# An antibody Fv against a nucleotidyltransferase domain

The starting design is an antibody Fv that sits across the N-terminal helix of its target and a neighboring strand. The target is a polymerase beta nucleotidyltransferase domain-containing protein from Syntrophobacteraceae, possibly just one domain of it.

Target: MDIDVIRDICDTLKPLVERTSHVIAVYVFGSTATGRATAKSDVDLAVLLHPDPGPDFDLLGFMVEAEKLLGKAVDVVVLNRAGEHLKYLVRRDGILIYDRDPTVRTRFDMRSRKDYQDFLYYHRRYVKKMQEQLSHGR

Starting design: VH: EVQLAESGGGLVQPGGSLRLSCAASGFDLSDHSMHWVRQVTGNGLEWVSTIRIKGQTYYSDSVKGRFTVSRENAKNALFLQINGLRAGDTAVYYCARTDSKRGGGFDLWGRGTLVTVSS VL: DIQMTQSPSSLSASLGDRVTITCRASQTVIQFLNWYQQKPGKAPKLLIYGASKLQIGVPSRFSGSGSGTDFTLTISSLQPEDFATYYCQQDYSRTGYTFGQGTRLEIK

All structures here are modeled, so read every effect on binding as a prediction. Numbering is sequential along each chain. Binder residues carry VH or VL, and unprefixed residues belong to the target.

Along the helix, VH S33 hydrogen-bonds to D4, VH R52 forms salt bridges with D4 and D8, and VL R94 pairs with D8 and D11. VL D91 and VL Y97 hold R7, while VL F32 rests against I3 and I6. VL I30 and VL Q31 lie on the strand around L96, and the CDR-H3 backbone meets M1. This design is the first baseline.

## The heavy-chain loops and the N-terminus

VH R52F seems to diminish affinity sharply. The arginine lies against D4 and pairs with D4 and D8, whereas the mutant has no reliable pose. Phenylalanine offers these carboxylates neither charge nor hydrogen bonds, which probably explains the loss.

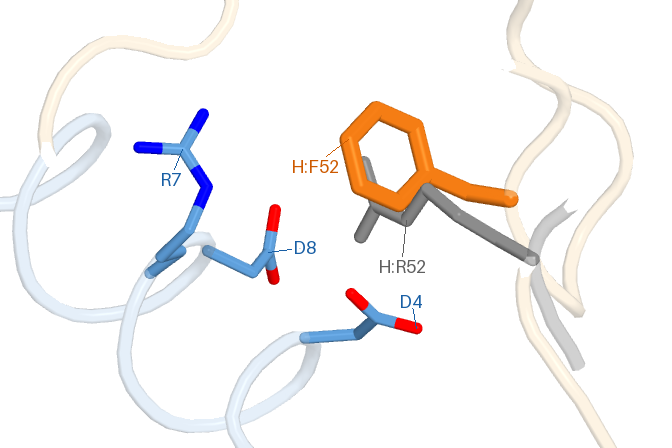
VH R52F beside D4, R7 and D8, with the old side chain gray, the new one orange and the target's residues blue. Dashes in these pictures mark polar contacts in a single prediction; a bond that most other predictions lack is treated as absent in the text.

Scoring VH R52Y + VH R102W suggests much poorer binding. Again no dependable pose emerges. VH R102 only grazes M1, so the lost charge at VH 52, which a tyrosine hydroxyl cannot replace, is the likelier cause, though the changes are not separated.

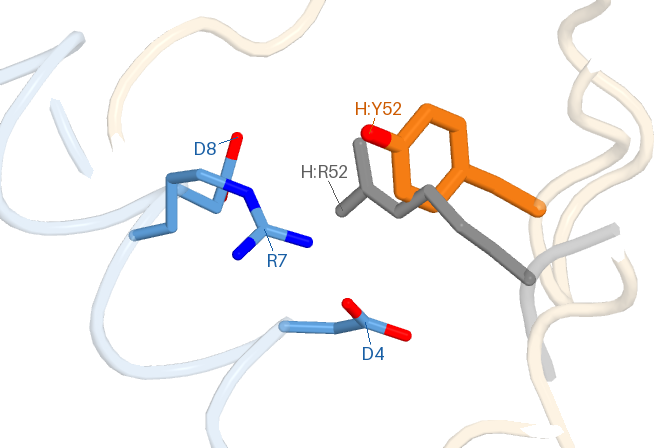
VH R52Y with D4, R7 and D8.

Modeling suggests that, with VH K101F + VH G103D, the binder loses much of its affinity. In the baseline, VH K101 makes a backbone hydrogen bond with M1, and VH G103 brushes M1 and I3. The mutant cannot be placed with confidence, and either change could have disturbed the loop.

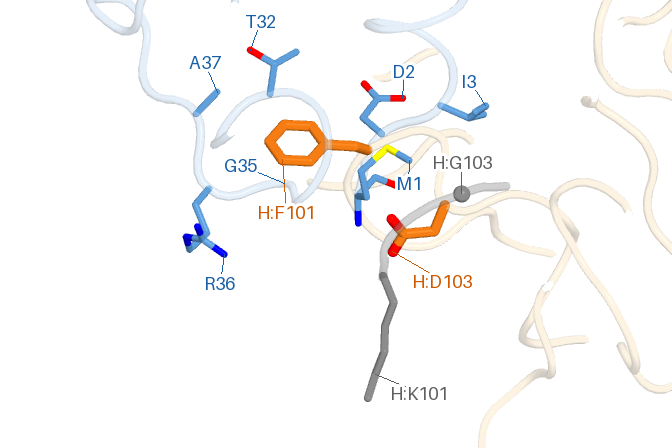
VH K101F + VH G103D laid onto the baseline pose, near M1, D2 and I3.

VH G103N + VL Y97I yields a binder predicted to be about equivalent to the baseline. The asparagine settles against M1, while the isoleucine gives up the tyrosine's hydrogen bond and packing with R7. VL D91 gains a salt bridge to R7, and VL S67 a hydrogen bond to D99, so gains may offset losses. The baseline stays.

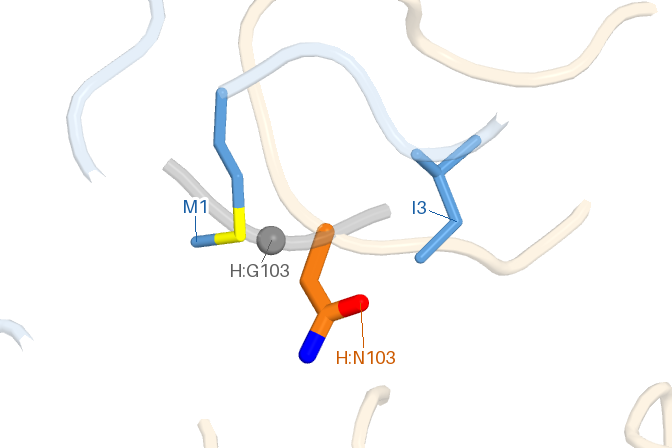
VH G103N with M1 and I3.

The VH T98E mutant gains predicted affinity and becomes the baseline. Where threonine hardly reaches I3, glutamate forms a salt bridge with R7, apparently worth the cost of lying near the like-charged D4. The pose shifts too: VL D91 also pairs with R7, VL I30 reaches Y98, and VH S100 moves its backbone bond from M1 to I3. The contacts of VL Q31 with L96 and VL S67 with R105 are lost.

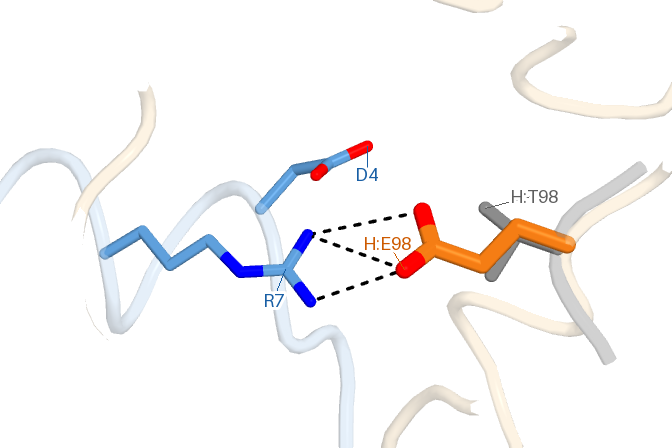
VH T98E with D4 and R7, the old binder laid onto the new pose.

## The two faces of the helix

VL F32L seems to diminish affinity. Phenylalanine covers I3 and I6, but leucine only skims I3. It is still hydrophobic, yet probably too small to span this patch.

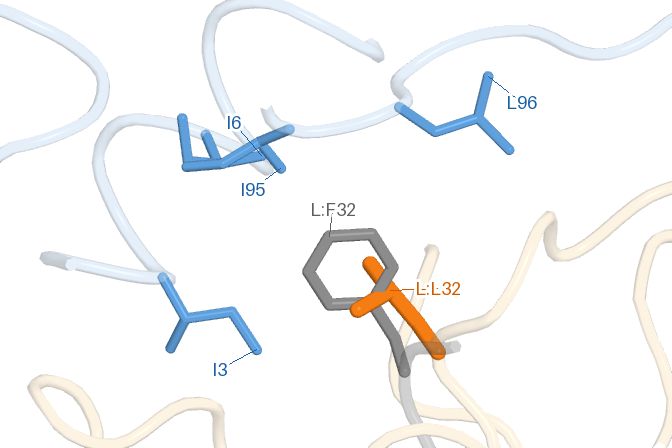
VL F32L with I3, I6, I95 and L96.

Scoring VL F32W + VL D91S suggests poorer binding. Tryptophan keeps I3 and I6, adds R7 and I95, and hydrogen-bonds to the L96 backbone. Serine keeps the backbone bond to R7 but loses the salt bridge and packing. The pose shifts, and VH R52 lets go of D8, so the larger ring's contacts come with losses elsewhere.

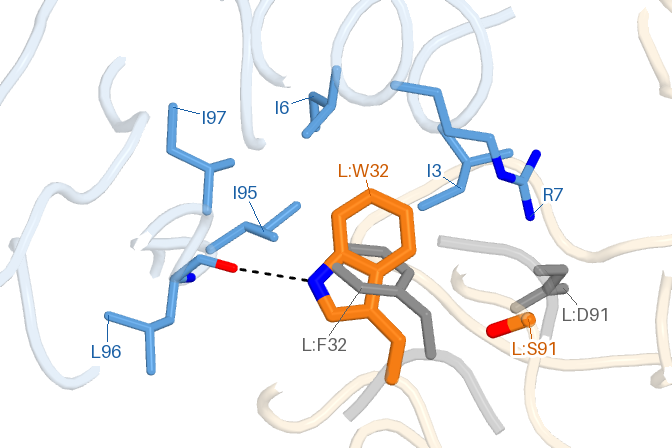
VL F32W + VL D91S with I3, I6, R7 and the strand from I95 to I97.

With VH K101D, modeling suggests that the binder loses a great deal of affinity, and no convincing pose remains. The lysine's bond to M1 runs through its backbone, so that contact does not explain the result. An acid may be unwelcome near D2, or the loop may depend on lysine for its shape.

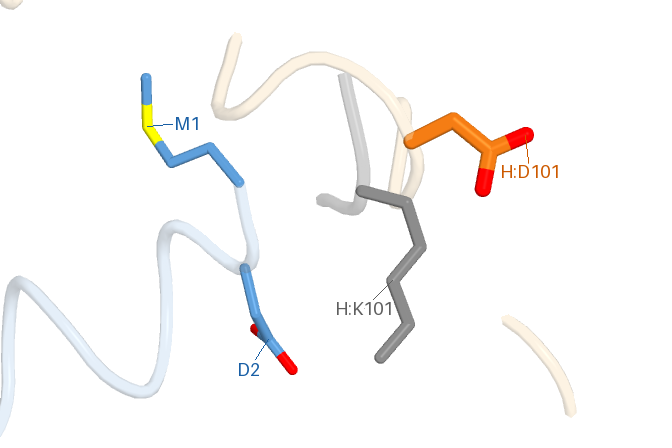
VH K101D laid onto the baseline pose, with M1 and D2.

VL F32W, applied alone, yields a looser binder in the model. The indole again covers I3, I6 and R7 and bonds to the L96 backbone. However, VH R52 loses its hold on D4, and VL R94 its salt bridge to D8. The extra bulk plausibly disturbs charge pairs across the helix, a reminder to look beyond the changed residue.

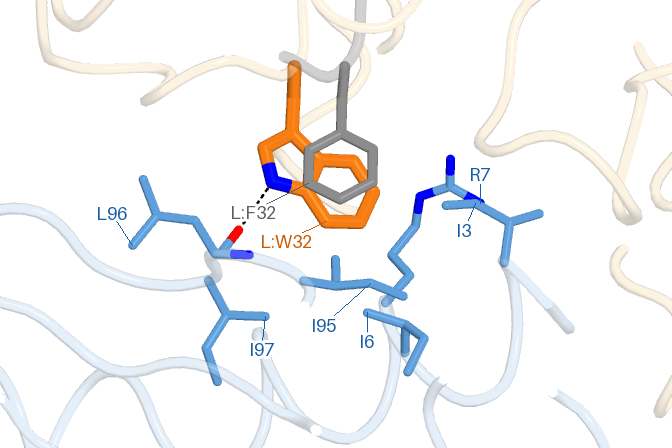
VL F32W with I3, I6, R7, I95, L96 and I97.

The VH R52S mutant is predicted to lose affinity heavily and has no trustworthy pose. Serine is small and polar, so the earlier aromatic results are unlikely to reflect bulk alone. All these replacements remove the positive charge facing D4 and D8.

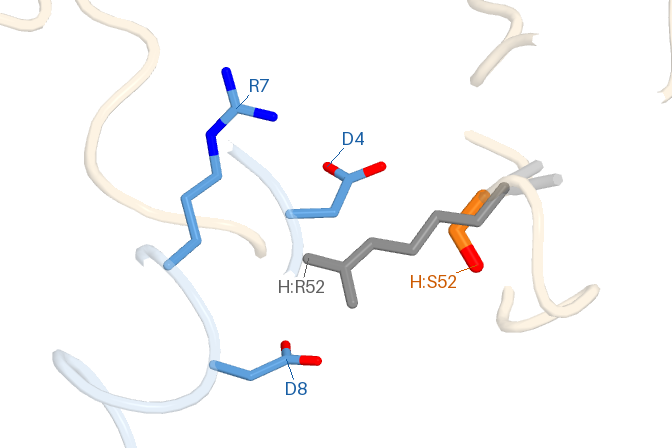
VH R52S laid onto the baseline pose, with D4, R7 and D8.

## CDR-L3 and the surrounding loops

VH G104Q + VL Y92F seems to diminish affinity greatly, leaving the pose uncertain. The glycine sits just within reach of I3 and R7, where glutamine may not fit. The tyrosine rests on C10 and hydrogen-bonds to the I97 backbone, a bond that losing the hydroxyl could break. Either change may be responsible.

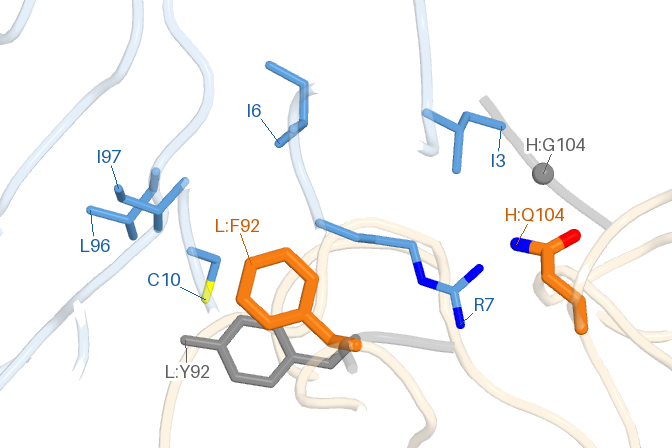
VH G104Q + VL Y92F with I3, R7, C10 and I97.

Scoring VL D91S alone suggests much poorer binding. The backbone bond to R7 survives, but the side chain's salt bridge and packing do not. VL Y92 also loses I97, and VL R94 its backbone bond to D11, despite gains at VL Q31 and VL S67. Serine may be too short to support this loop. The loss is larger than it is alongside VL F32W, so these effects do not simply add.

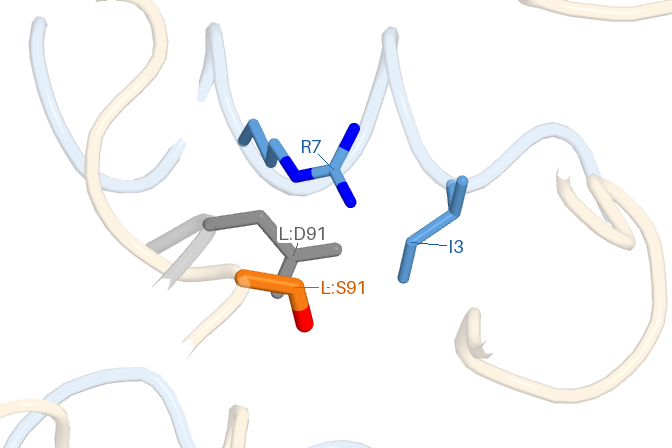
VL D91S with I3 and R7.

Modeling suggests that VH S33D + VL F32L costs the binder much of its affinity, and the complex has no well-defined pose. Aspartate replaces a hydrogen-bond partner of D4 with a like charge. Leucine alone has a milder predicted cost, so repulsion from D4 probably adds to the thinner cover over I3 and I6.

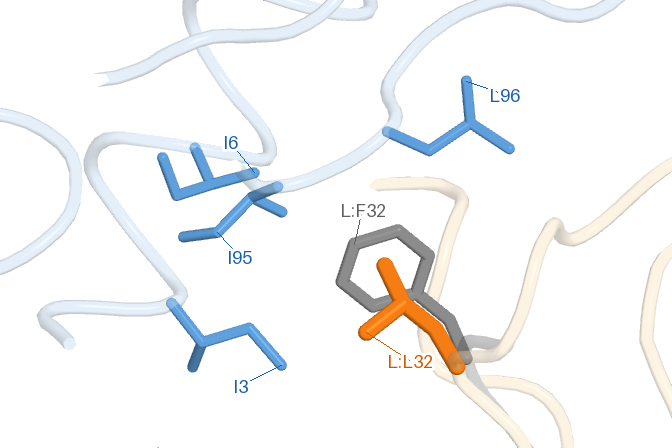
VL F32L laid onto the baseline pose, with I3, I6, I95 and L96.

VH R52K + VL D91S yields a binder expected to be looser than the baseline. Lysine keeps the salt bridge to D4, misses D8 and comes near the positive R7, while serine again holds R7 only through the backbone. As the pose shifts, VH E98 loses R7 and VH S33 loses D4. Still, a pose is found, unlike with neutral residues at VH 52, which supports a need for positive charge there.

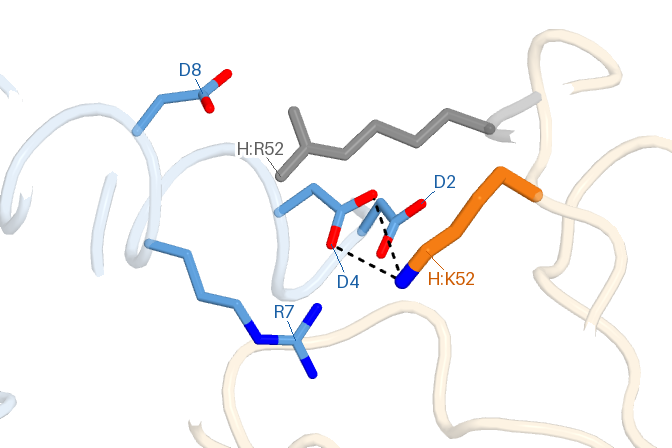
VH R52K with D2, D4, R7 and D8.

## From the helix to the strand

The VL K53R + VL R94K mutant gains predicted affinity and is carried forward as the baseline. VL K53 has no steady contact, and arginine there only grazes R92 and G94. VL K94 keeps the salt bridges to D8 and D11 but drops the other contacts with D11. VL Q31 regains L96, and VL S67 bonds to D99 and R105, while VH S100, VL I30 and VL Y92 lose contacts. These trades do not clearly explain the gain.

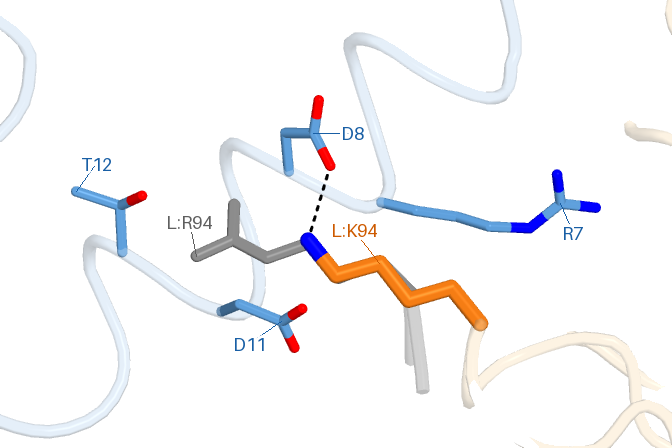
VL R94K with R7, D8, D11 and T12.

VH G104A + VL F32L seems to diminish affinity severely, with no reliable pose. The glycine lies close to I3, and the phenylalanine rests on it. Leucine's predicted cost on the previous baseline is smaller, which hints that even a methyl group at VH 104 crowds the site or strains the loop.

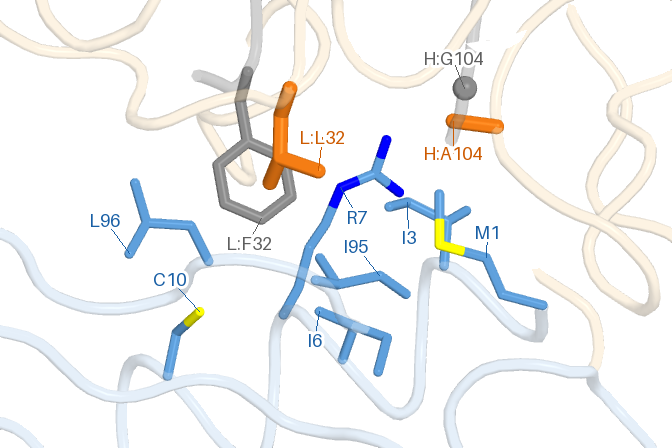
VH G104A + VL F32L with I3, I6, R7 and I95.

Scoring VH G103E + VL D91N suggests much better binding, and the mutant becomes the baseline. Glutamate lies against I95, where glycine only brushes I3. Asparagine keeps the backbone bond to R7 but loses the salt bridge and packing, so that salt bridge is evidently dispensable here. VH I53 gains contacts with D2 and D4, although VH R52 comes near the like-charged R7. Neither change is tested alone, so the credit belongs to the pair.

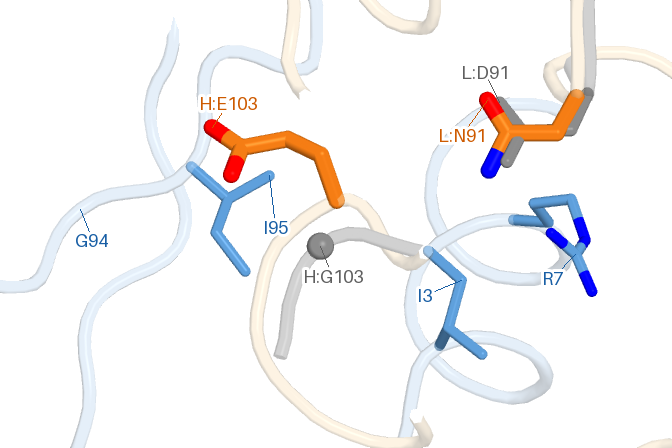
VH G103E + VL D91N with I3, R7, G94 and I95.

## What the target asks of a binder

The best design overall carries VH T98E + VH G103E + VL K53R + VL D91N + VL R94K. It has a confidently modeled interface and is predicted to bind far better than the start.

Final design: VH: EVQLAESGGGLVQPGGSLRLSCAASGFDLSDHSMHWVRQVTGNGLEWVSTIRIKGQTYYSDSVKGRFTVSRENAKNALFLQINGLRAGDTAVYYCAREDSKREGGFDLWGRGTLVTVSS VL: DIQMTQSPSSLSASLGDRVTITCRASQTVIQFLNWYQQKPGKAPKLLIYGASRLQIGVPSRFSGSGSGTDFTLTISSLQPEDFATYYCQQNYSKTGYTFGQGTRLEIK

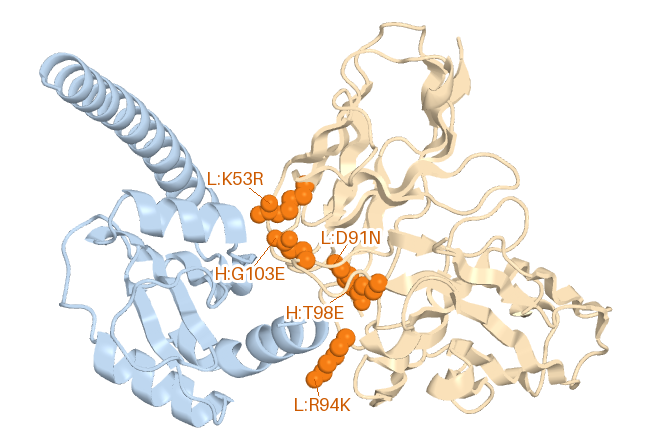
The final complex, with the target pale blue, the binder pale orange and side chains that differ from the start as orange spheres.

The predictions favor matching the helix's charges: arginine at VH 52 for D4 and D8, a neutral hydrogen-bond donor at VH 33 for D4, and glutamate at VH 98 for R7. VL Y97 and the backbone of VL 91 also hold R7. Asparagine at VL 91 is favored together with glutamate at VH 103, whose long side chain joins VH R102 against I95.

On the hydrophobic side, the models prefer phenylalanine at VL 32, which in the final design covers I3, I6, C10 and I95. VL Y92 rests on C10, VL I30 and VL Q31 lie along the strand, and the framework residue VL S67 bonds to D99 and R105. VL R53 and VL K94 help as a pair in the predictions, though neither is among the final design's main contacts.

The predictions argue against neutral residues at VH 52, leucine or tryptophan at VL 32, serine at VL 91 and aspartate at VH 101. With less certainty, since these changes appear only in pairs, they also discourage an acid at VH 33 and anything larger than glycine at VH 104.